User: This target site sets a mixed chemical problem: positively charged side chains sit beside greasy ones on helical surfaces, so a binder has to answer charge in some places and bury hydrophobic surface in others. The target is an Hpt domain-containing protein from unclassified Sarcina, and the sequence may be just one domain of it. The binder is an antibody Fv.
Target: MGLTISEFYSRTGGNYQEVISHLADEKRVARFLKMFLSDPSFESLEEALEQGNVQEAFRAVHTLKGVCLNMGFSGLYKECNKVTEDLRSGNLEAGMQNMPALRQRYRSIVESIGQLDQV
Starting binder, heavy-chain and light-chain: VH: EVQLVESGGDLVKPGGSLKLSCAASGFFFDDYMMSWVRQTPDKRLEWVATISADGSSTYYPDTVKGRFTISRDNAKNTLYLQMSSLKSEDTAMYYCTRSRGHDSPFLWNFDYWGQGTSVTVSS VL: NIMMTQSPSSLAVSAGEKVTMNCKSSQSLLYELLDINFLAWYQQKPGQSPKLLIYWADARNSGVPDRFTGSGSGTDFTLTISSVQTEDLAVYYCHQTSDSDSLTFGGGTKLEIK

Backbone model:
């Protein structure tokens, strides 16, 4: 048996009540979670950081933070916010130091989406 | 508590300019799309402009495109509307509005509104 | 431009009665992949700013009483108030967000309580 929506949010450190308030019901949440797998923001963030492009890295992580807001990914949202503020101030080194925690949260979400029950 | 407070409405002559402001509080301003919506004297509601959370994208209907500019200062939690070449049909109550989330076509519903600022364009 | 037409333009009912008002779009508002209609309903009480009631045609916004029900899909939408209260005196507007260059409102339905 796979994860329920509620179990997904508990496991990934998200806010189940907030996501229901944004996306109405669990059937729609499941559809949005599948769409998240196609969101390019994390890949764009990694590429920009590898290139040392602070401006593009800021834009990418700010977008990812926004997706986390919309989806109720409270844990990943907090990590994105730290990197967003580092890069807003131009501090690439601090942003990169905060990336391991962000990557861990992101991978956990992606793996857990793959374990969802059919709704 | 989410609050949106508009200011800058005034009486102006046709062809004039005016800049509206909206002070936002009670939420992380740079997480949300923001919009201006106006209500004309006959009570019709008209969307005027939308700006993305980071300010990189702007959207306008044809009726104001080229005359109005929406902008935001995320450091000051302030939304702006610069209006120019004003016409009598721009007379309205102007509302600052917040979308239900970050940039998404699915969340483009206005879940909080200010009390409005009145603009009158008259000779 | 997507044209939004509301009917009736006004109506008057007694408290406790059921009210139905309609909104029609000139183009489909249905996003089939997510089963979401880009249609919302707003309520504006006298002297107040508009307030979001329903989004996605049928989802109640937080704090909206159960007596308000949105329904419909595609081009035809309905707002129903199952038992009208005196505080429901307002103008009700539908609004589409399907076209990013044209977020058009309907002309409104004015609800009065006899």
């Amino acid at each position: 048996m796979g994860l329920t929506i509620s179990e997904f949010y508990s496991r990934t450190g998200g806010n189940y009540q907030e996501v229901i308030s944004h996306l109405a019901d669990e059937k729609r949440v499941a559809r949005f979670l599948k769409m998240f797998l196609s969101d390019p923001s994390f890949e764009s963030l990694e590429e920009a950081l590898e290139q040392g492009n602070v401006q593009e890295a800021f834009r990418a992580v700010h977008t990812l933070k926004g997706v986390c807001l919309n989806m109720g990914f409270s844990g990943l949202y907090k990590e994105c916010n730290k990197v967003t503020e580092d890069l807003r101030s131009g501090n690439l080194e601090a942003g990169m130091q905060n990336m391991p925690a962000l990557r861990q949260r992101y991978r956990s979400i992606v793996e857990s989406i793959g374990q969802l029950d059919q709704v | 508590e989410v609050q949106l407070v508009e200011s800058g409405g005034d009486l102006v002559k046709p062809g004039g300019s005016l800049k509206l402001s909206c002070a936002a509080s009670g939420f992380f301003f740079d997480d949300y799309m923001m919009s201006w919506v106006r209500q004309t004297p006959d009570k019709r509601l008209e969307w005027v402009a939308t700006i993305s959370a980071d300010g990189s994208s702007t959207y306008y209907p044809d009726t104001v495109k080229g005359r109005f500019t929406i902008s935001r200062d995320n450091a000051k939690n302030t939304l702006y509307l610069q209006m120019s070449s004003l016409k009598s049909e721009d007379t309205a109550m102007y509302y600052c509005t917040r979308s239900r989330g970050h940039d998404s076509p699915f969340l483009w519903n206005f879940d909080y509104w200010g009390q409005g600022t009145s603009v009158t364009v008259s000779s | 431009n997507i044209m939004m037409t509301q009917s009736p333009s006004s109506l008057a009912v007694s408290a406790g009665e059921k009210v139905t008002m309609n909104c029609k779009s000139s183009q489909s508002l249905l996003y089939e992949l997510l089963d979401i209609n880009f249609l919302a309903w707003y309520q504006q009480k006298p002297g107040q700013s508009p307030k979001l009631l329903i989004y996605w045609a049928d989802a109640r916004n937080s704090g909206v009483p159960d007596r308000f029900t949105g329904s419909g899909s595609g081009t035809d939408f309905t707002l129903t108030i199952s038992s009208v209260q005196t505080e429901d005196l307002a103008v009700y507007y539908c609004h589409q967000t399907s076209d990013s260059d044209s977020l058009t409102f309907g002309g409104g339905t004015k609800l009065e309580i006899k």
Numbering runs straight along each chain. How does this working design sit on the target?

Reply: Every structure and outcome here is computed from modelled interfaces; none is an experimental measurement. In the model, heavy-chain Asp30 and Asp31 face target Lys65, with Asp30 also near Arg88 and His62. Light-chain Asp58 pairs with target Arg28. Between these charged regions, heavy-chain Phe106 and light-chain Ile36 and Trp56 all touch target Phe32.

User: I'm wondering whether light-chain Ile36→His, in CDR-L1, makes this a weaker binder of the target.

Reply: Yes, a much weaker one is predicted. Ile36 rests against target Phe32 in the working design. With His36 the model finds no reliable placement, so its new contacts can't be read. A likely reason is that a polar ring replaces a purely greasy side chain. The working design stays as it was.

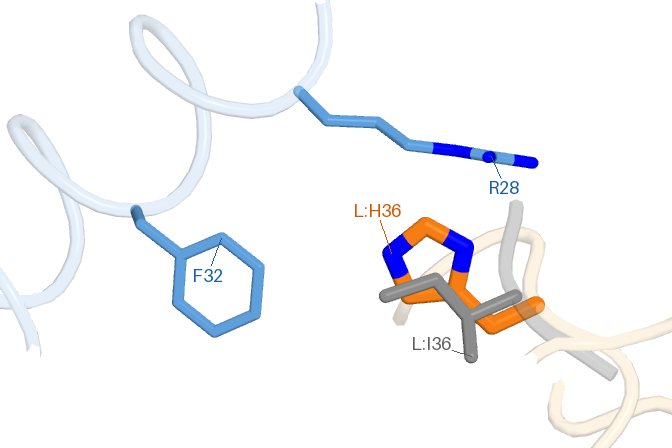
Light-chain Ile36→His laid onto the earlier pose, with the old side chain gray, the new one orange and target Arg28 and Phe32 blue. Throughout, dashed lines are the polar contacts of just the one model drawn; some don't hold up in repeat predictions, and the text doesn't count them.

User: Does heavy-chain Phe106→Tyr / light-chain Asp58→Lys strengthen or weaken the complex with the target? One is in CDR-H3, the other in CDR-L2.

Reply: It weakens it, by a large predicted margin. Phe106 touches target Phe32, and Asp58 forms a salt bridge with target Arg28. Neither new side chain has a trustworthy modelled position. Lys58 would put positive charge near Arg28, a plausible source of trouble, but this candidate alone can't divide the blame. The working design is unchanged.

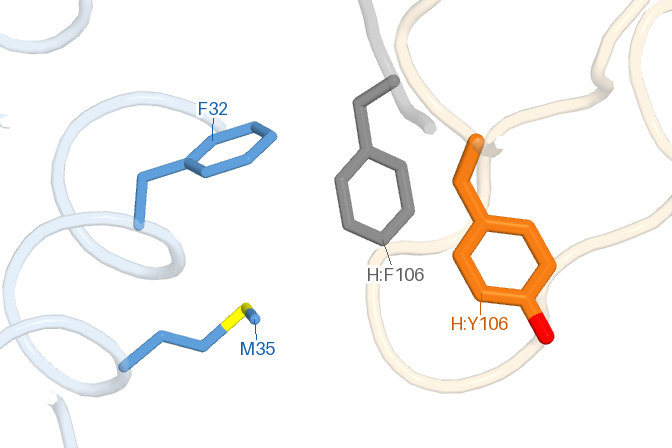
Heavy-chain Phe106→Tyr laid onto the earlier pose, beside target Phe32 and Met35.

User: Does heavy-chain Arg100→Ala / light-chain Ala59→Pro confer improved recognition of the target?

Reply: No, recognition is predicted to worsen greatly. In CDR-H3, the Arg100 side chain hydrogen-bonds to the backbone of target His22, which Ala cannot do with its short, nonpolar side chain. In CDR-L2, Ala59 makes only marginal contact with target Ala24 and Arg28. The lost hydrogen bond may matter, but the candidate has no dependable pose and the two mutations aren't separated. Neither is carried forward.

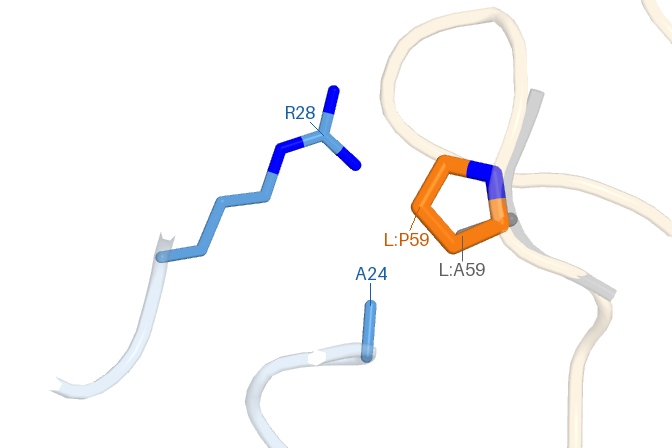
Light-chain Ala59→Pro laid onto the earlier pose, near target Ala24 and Arg28.

User: Would light-chain Trp56→Pro, in CDR-L2, disrupt binding to the target?

Reply: Yes, severe disruption is predicted. Trp56 spreads across target Leu23, Ala24, Arg28 and Phe32. The model can't place the Pro56 candidate with confidence, but Pro is much smaller and not aromatic, so it probably can't cover that surface. Trp56 stays in the working design.

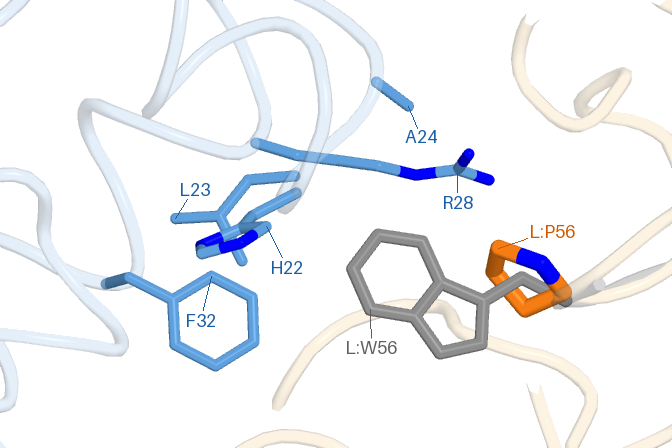
Light-chain Trp56→Pro laid onto the earlier pose, with target His22, Leu23, Ala24, Arg28 and Phe32.

User: Does the light-chain Asp58→Phe variant outperform the working design at binding?

Reply: No, it is predicted to underperform badly. Asp58 pairs its negative charge with target Arg28. Phe carries no charge, so that salt bridge cannot form, which probably explains much of the loss. No reliable pose shows what Phe58 touches instead. Asp58 is kept.

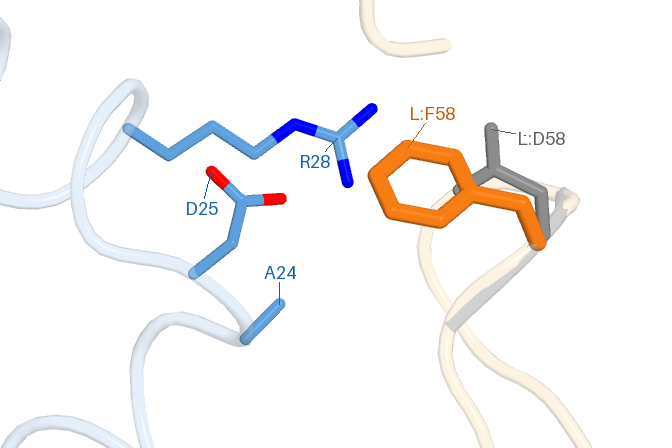
Light-chain Asp58→Phe laid onto the earlier pose, near target Ala24, Asp25 and Arg28.

User: What about heavy-chain Phe106→Tyr by itself: does it make this a weaker binder of the target?

Reply: Not weaker; it is predicted to be plainly stronger. Tyr106 keeps the contact with target Phe32 and adds one with Met35. Nearby, heavy-chain Leu107 now meets target His22, while light-chain Ile36 loses Phe32. Tyr stays aromatic and is slightly larger, which may account for the wider contact. It also means Tyr106 alone doesn't explain the earlier failure alongside Lys58. Tyr106 joins the working design.

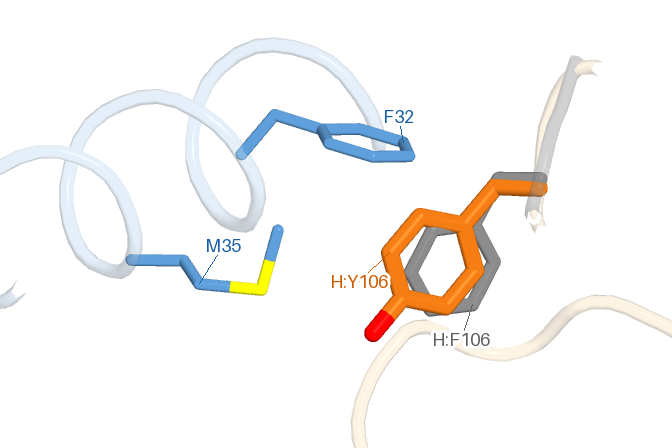
Heavy-chain Phe106→Tyr beside target Phe32 and Met35.

User: Does heavy-chain Asp30→Glu / Tyr32→Met, both in CDR-H1, strengthen or weaken the complex?

Reply: It weakens it, and the predicted drop is large. Asp30 hydrogen-bonds to target His62 and forms salt bridges with Lys65 and Arg88; Tyr32 lies against Leu69. Glu keeps the charge but is longer, while Met gives up the aromatic ring. Either change could upset the fit, but without a dependable pose the contacts can't say which does. Both original residues remain.

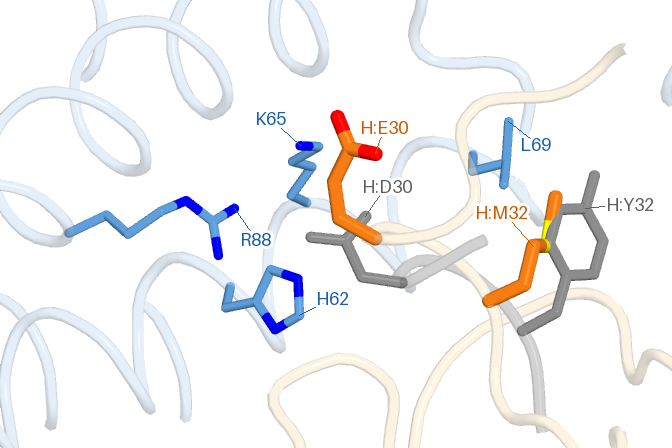
Heavy-chain Asp30→Glu and Tyr32→Met, with target His62, Lys65, Leu69 and Arg88.

User: Does heavy-chain Phe28→Thr / light-chain Leu33→Asp confer improved recognition of the target?

Reply: Yes, recognition is predicted to improve plainly. The contacts hardly explain it, though. In CDR-H1, residue 28 stays at the margin, near target Tyr77 and now Lys65. In CDR-L1, residue 33 hydrogen-bonds to target Arg31 through its backbone both before and after. Asp33's negative charge may suit this basic neighborhood, but no new salt bridge appears, and the gain can't be assigned to either mutation. Both are carried forward.

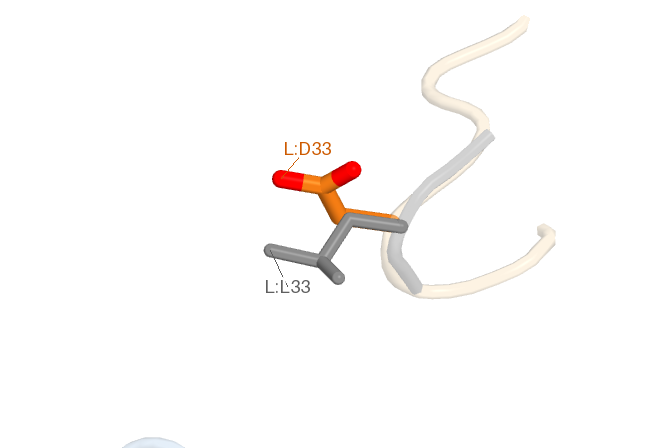
Light-chain Leu33→Asp, with no target residue close enough to be drawn.

User: Would light-chain Ile36→Glu / Asp58→Glu disrupt binding to the target?

Reply: Yes, heavy disruption is predicted, even though Glu36 gains salt bridges with target Arg28 and Arg31. Glu58 loses the salt bridge that Asp58 makes with Arg28, and the backbone hydrogen bonds from light-chain Glu32 and Asp33 to Arg31 disappear. The new charge pairs apparently don't repay those losses, though the two mutations can't be judged apart. The working design keeps Ile36 and Asp58.

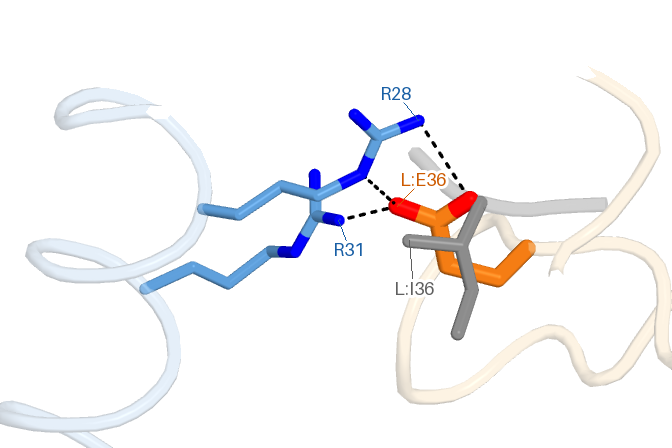
Light-chain Ile36→Glu near target Arg28 and Arg31.

User: Does the heavy-chain Asn109→Asp variant, in CDR-H3, outperform the working design?

Reply: No, the two are predicted to perform about alike. Neither Asn109 nor Asp109 makes a steady contact with the target, so the added charge probably has little to act on. Light-chain Tyr55 does pick up a hydrogen bond to the backbone of target Ala24, without a clear overall benefit. Asn109 is retained.

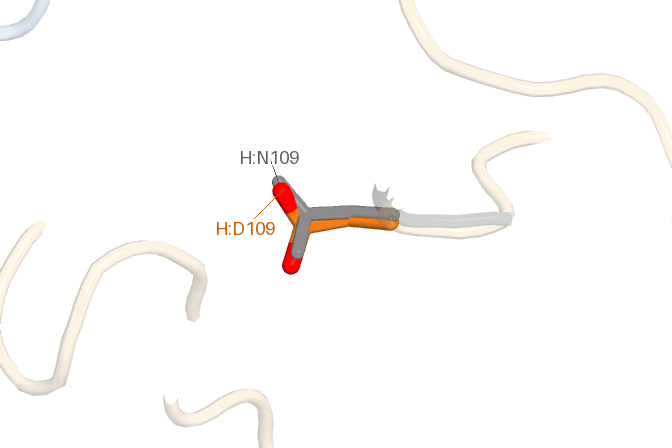
Heavy-chain Asn109→Asp, with no target residue close enough to be drawn.

User: Does light-chain Asp35→Glu, in CDR-L1, make this a weaker binder of the target?

Reply: Not weaker, just about equivalent by prediction. Residue 35 keeps its backbone hydrogen bond to target Arg28, and the longer Glu side chain adds salt bridges with Lys27 and Arg31. Meanwhile, light-chain Glu32 loses its backbone hydrogen bond to Arg31, which may offset the gain. The working design keeps Asp35.

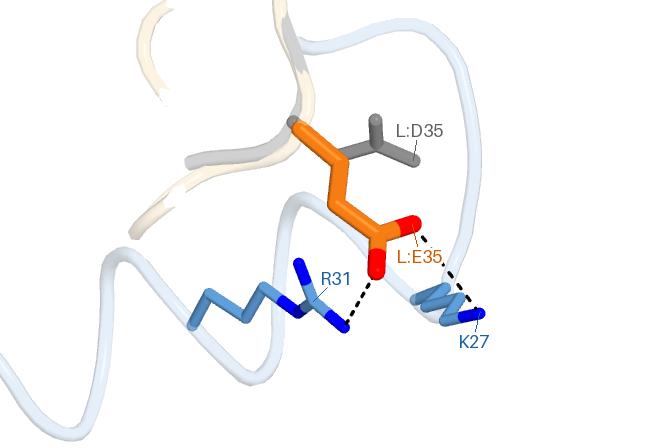
Light-chain Asp35→Glu near target Lys27 and Arg31.

User: Does heavy-chain Gly101→Ile, in CDR-H3, strengthen or weaken the complex with the target?

Reply: It weakens it, with a large predicted loss. Gly101 sits at the edge of target Leu69 and Asn70, making only slight contact. Ile adds a bulky side chain there, and crowding is a reasonable suspicion, but the model offers no reliable pose to confirm it. Gly101 stays.

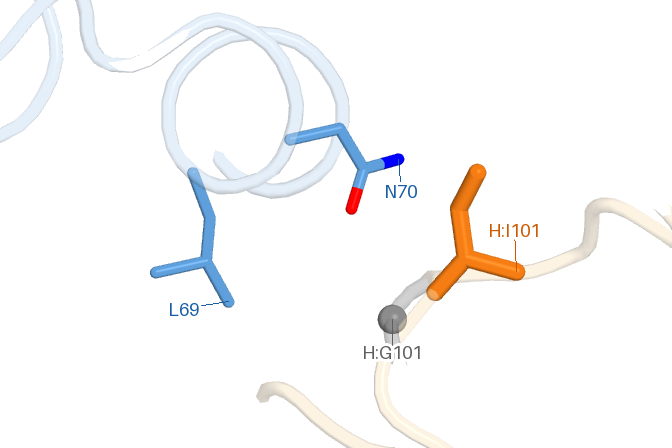
Heavy-chain Gly101→Ile near target Leu69 and Asn70.

User: Does light-chain Asp33→Asn / Leu34→Ile confer improved recognition of the target?

Reply: No, recognition is predicted to be much worse. Asn33 loses the backbone hydrogen bond to target Arg31, as does neighboring Glu32. Ile34 still touches Arg31 and Phe32 but no longer Met35. Asn also removes a negative charge near Arg31, which may contribute; how much each mutation costs remains unknown. Asp33 and Leu34 are kept.

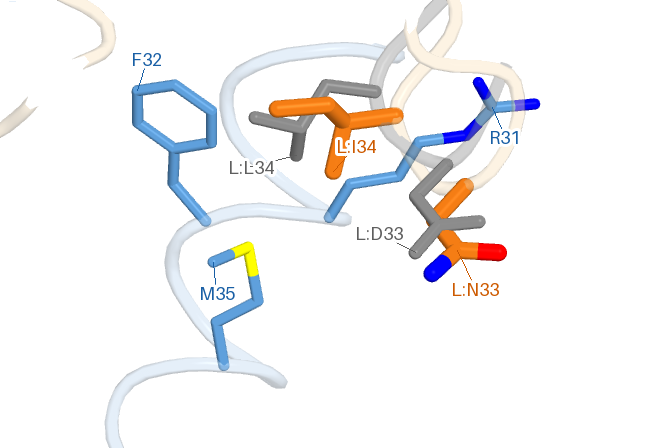
Light-chain Asp33→Asn and Leu34→Ile, with target Arg31, Phe32 and Met35.

User: Would heavy-chain Gly101→Phe disrupt binding to the target?

Reply: Yes, strong disruption is predicted. Phe101 does gain contacts with target His22 and Asn70, but others vanish: heavy-chain Tyr32 with Leu69, light-chain Trp56 with Ala24, and the Asp33 backbone hydrogen bond to Arg31. The large ring probably displaces neighbors that were already well placed. The working design keeps Gly101.

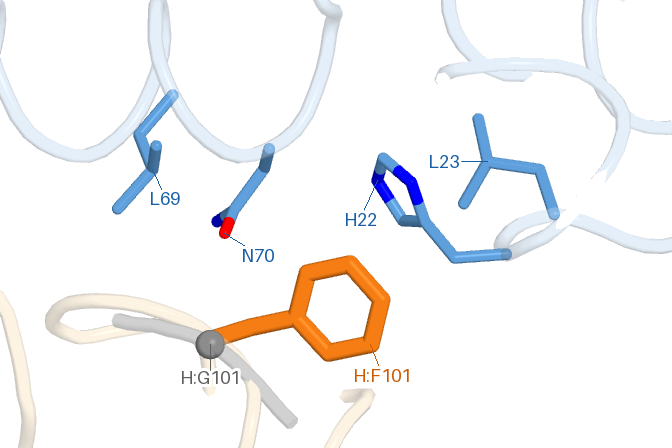
Heavy-chain Gly101→Phe, with target His22, Leu23, Leu69 and Asn70.

User: Does the heavy-chain Leu107→Phe variant, also in CDR-H3, outperform the working design at binding?

Reply: Yes, it is predicted to outperform it plainly. Leu107 touches target His22 and Asn70; Phe107 keeps both and adds Leu23 and Phe32. The larger, aromatic side chain probably covers more of this greasy surface. Phe107 enters the working design.

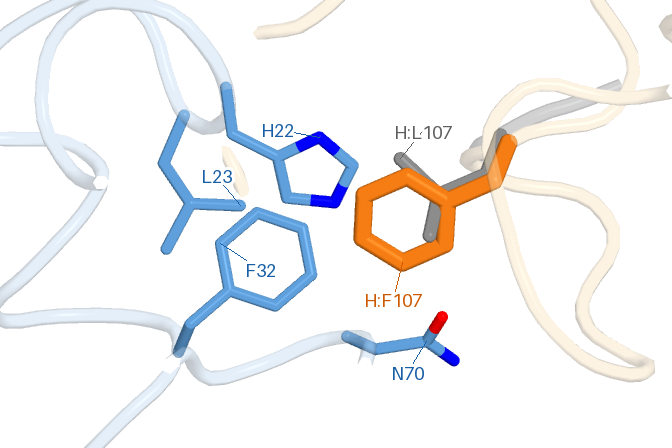
Heavy-chain Leu107→Phe, with target His22, Leu23, Phe32 and Asn70.

User: Which design is best overall, and what does this target want from a binder?

Reply: The best is this latest working design, predicted to be far better than the start. It carries heavy-chain Phe28→Thr, Phe106→Tyr and Leu107→Phe, plus light-chain Leu33→Asp.
Final binder, heavy-chain and light-chain: VH: EVQLVESGGDLVKPGGSLKLSCAASGFTFDDYMMSWVRQTPDKRLEWVATISADGSSTYYPDTVKGRFTISRDNAKNTLYLQMSSLKSEDTAMYYCTRSRGHDSPYFWNFDYWGQGTSVTVSS VL: NIMMTQSPSSLAVSAGEKVTMNCKSSQSLLYEDLDINFLAWYQQKPGQSPKLLIYWADARNSGVPDRFTGSGSGTDFTLTISSVQTEDLAVYYCHQTSDSDSLTFGGGTKLEIK

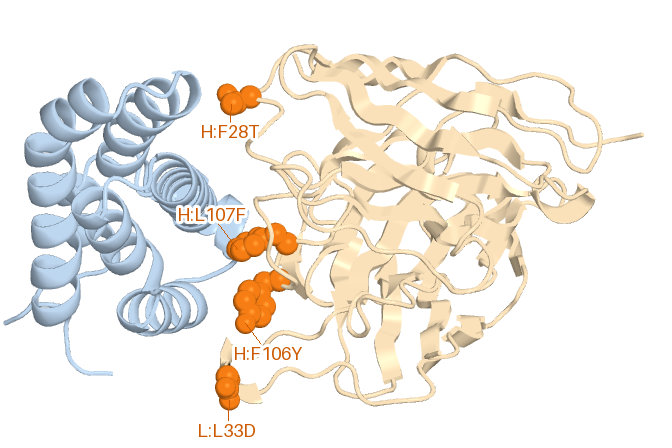
The whole final complex, with the target pale blue, the binder pale orange and the side chains that differ from the start shown as orange spheres.

The predictions favor matching each region's chemistry. Around target Phe32, they favor broad aromatic side chains: Tyr106 and Phe107 on the heavy-chain, and Trp56 on the light-chain. Light-chain Ile36 is best left greasy: His fails there alone, and Glu fails alongside another mutation.

Facing target Arg28, light-chain position 58 favors Asp. Phe fails alone, while Lys and Glu fail only in combinations, so the case against those two is less certain. Position 35 accepts Asp or Glu. On the other side, heavy-chain Asp30 and Asp31 answer Lys65, and keeping Asp30 and Tyr32 together is the cautious choice, since their changes were never separated. The same caution covers heavy-chain Arg100 and light-chain Asp33 and Leu34.

Above all, avoid bulk at heavy-chain Gly101, where both Ile and Phe are predicted to be costly. And don't count contacts alone: Glu36 and Phe101 both gain some in candidates that are predicted to bind far worse.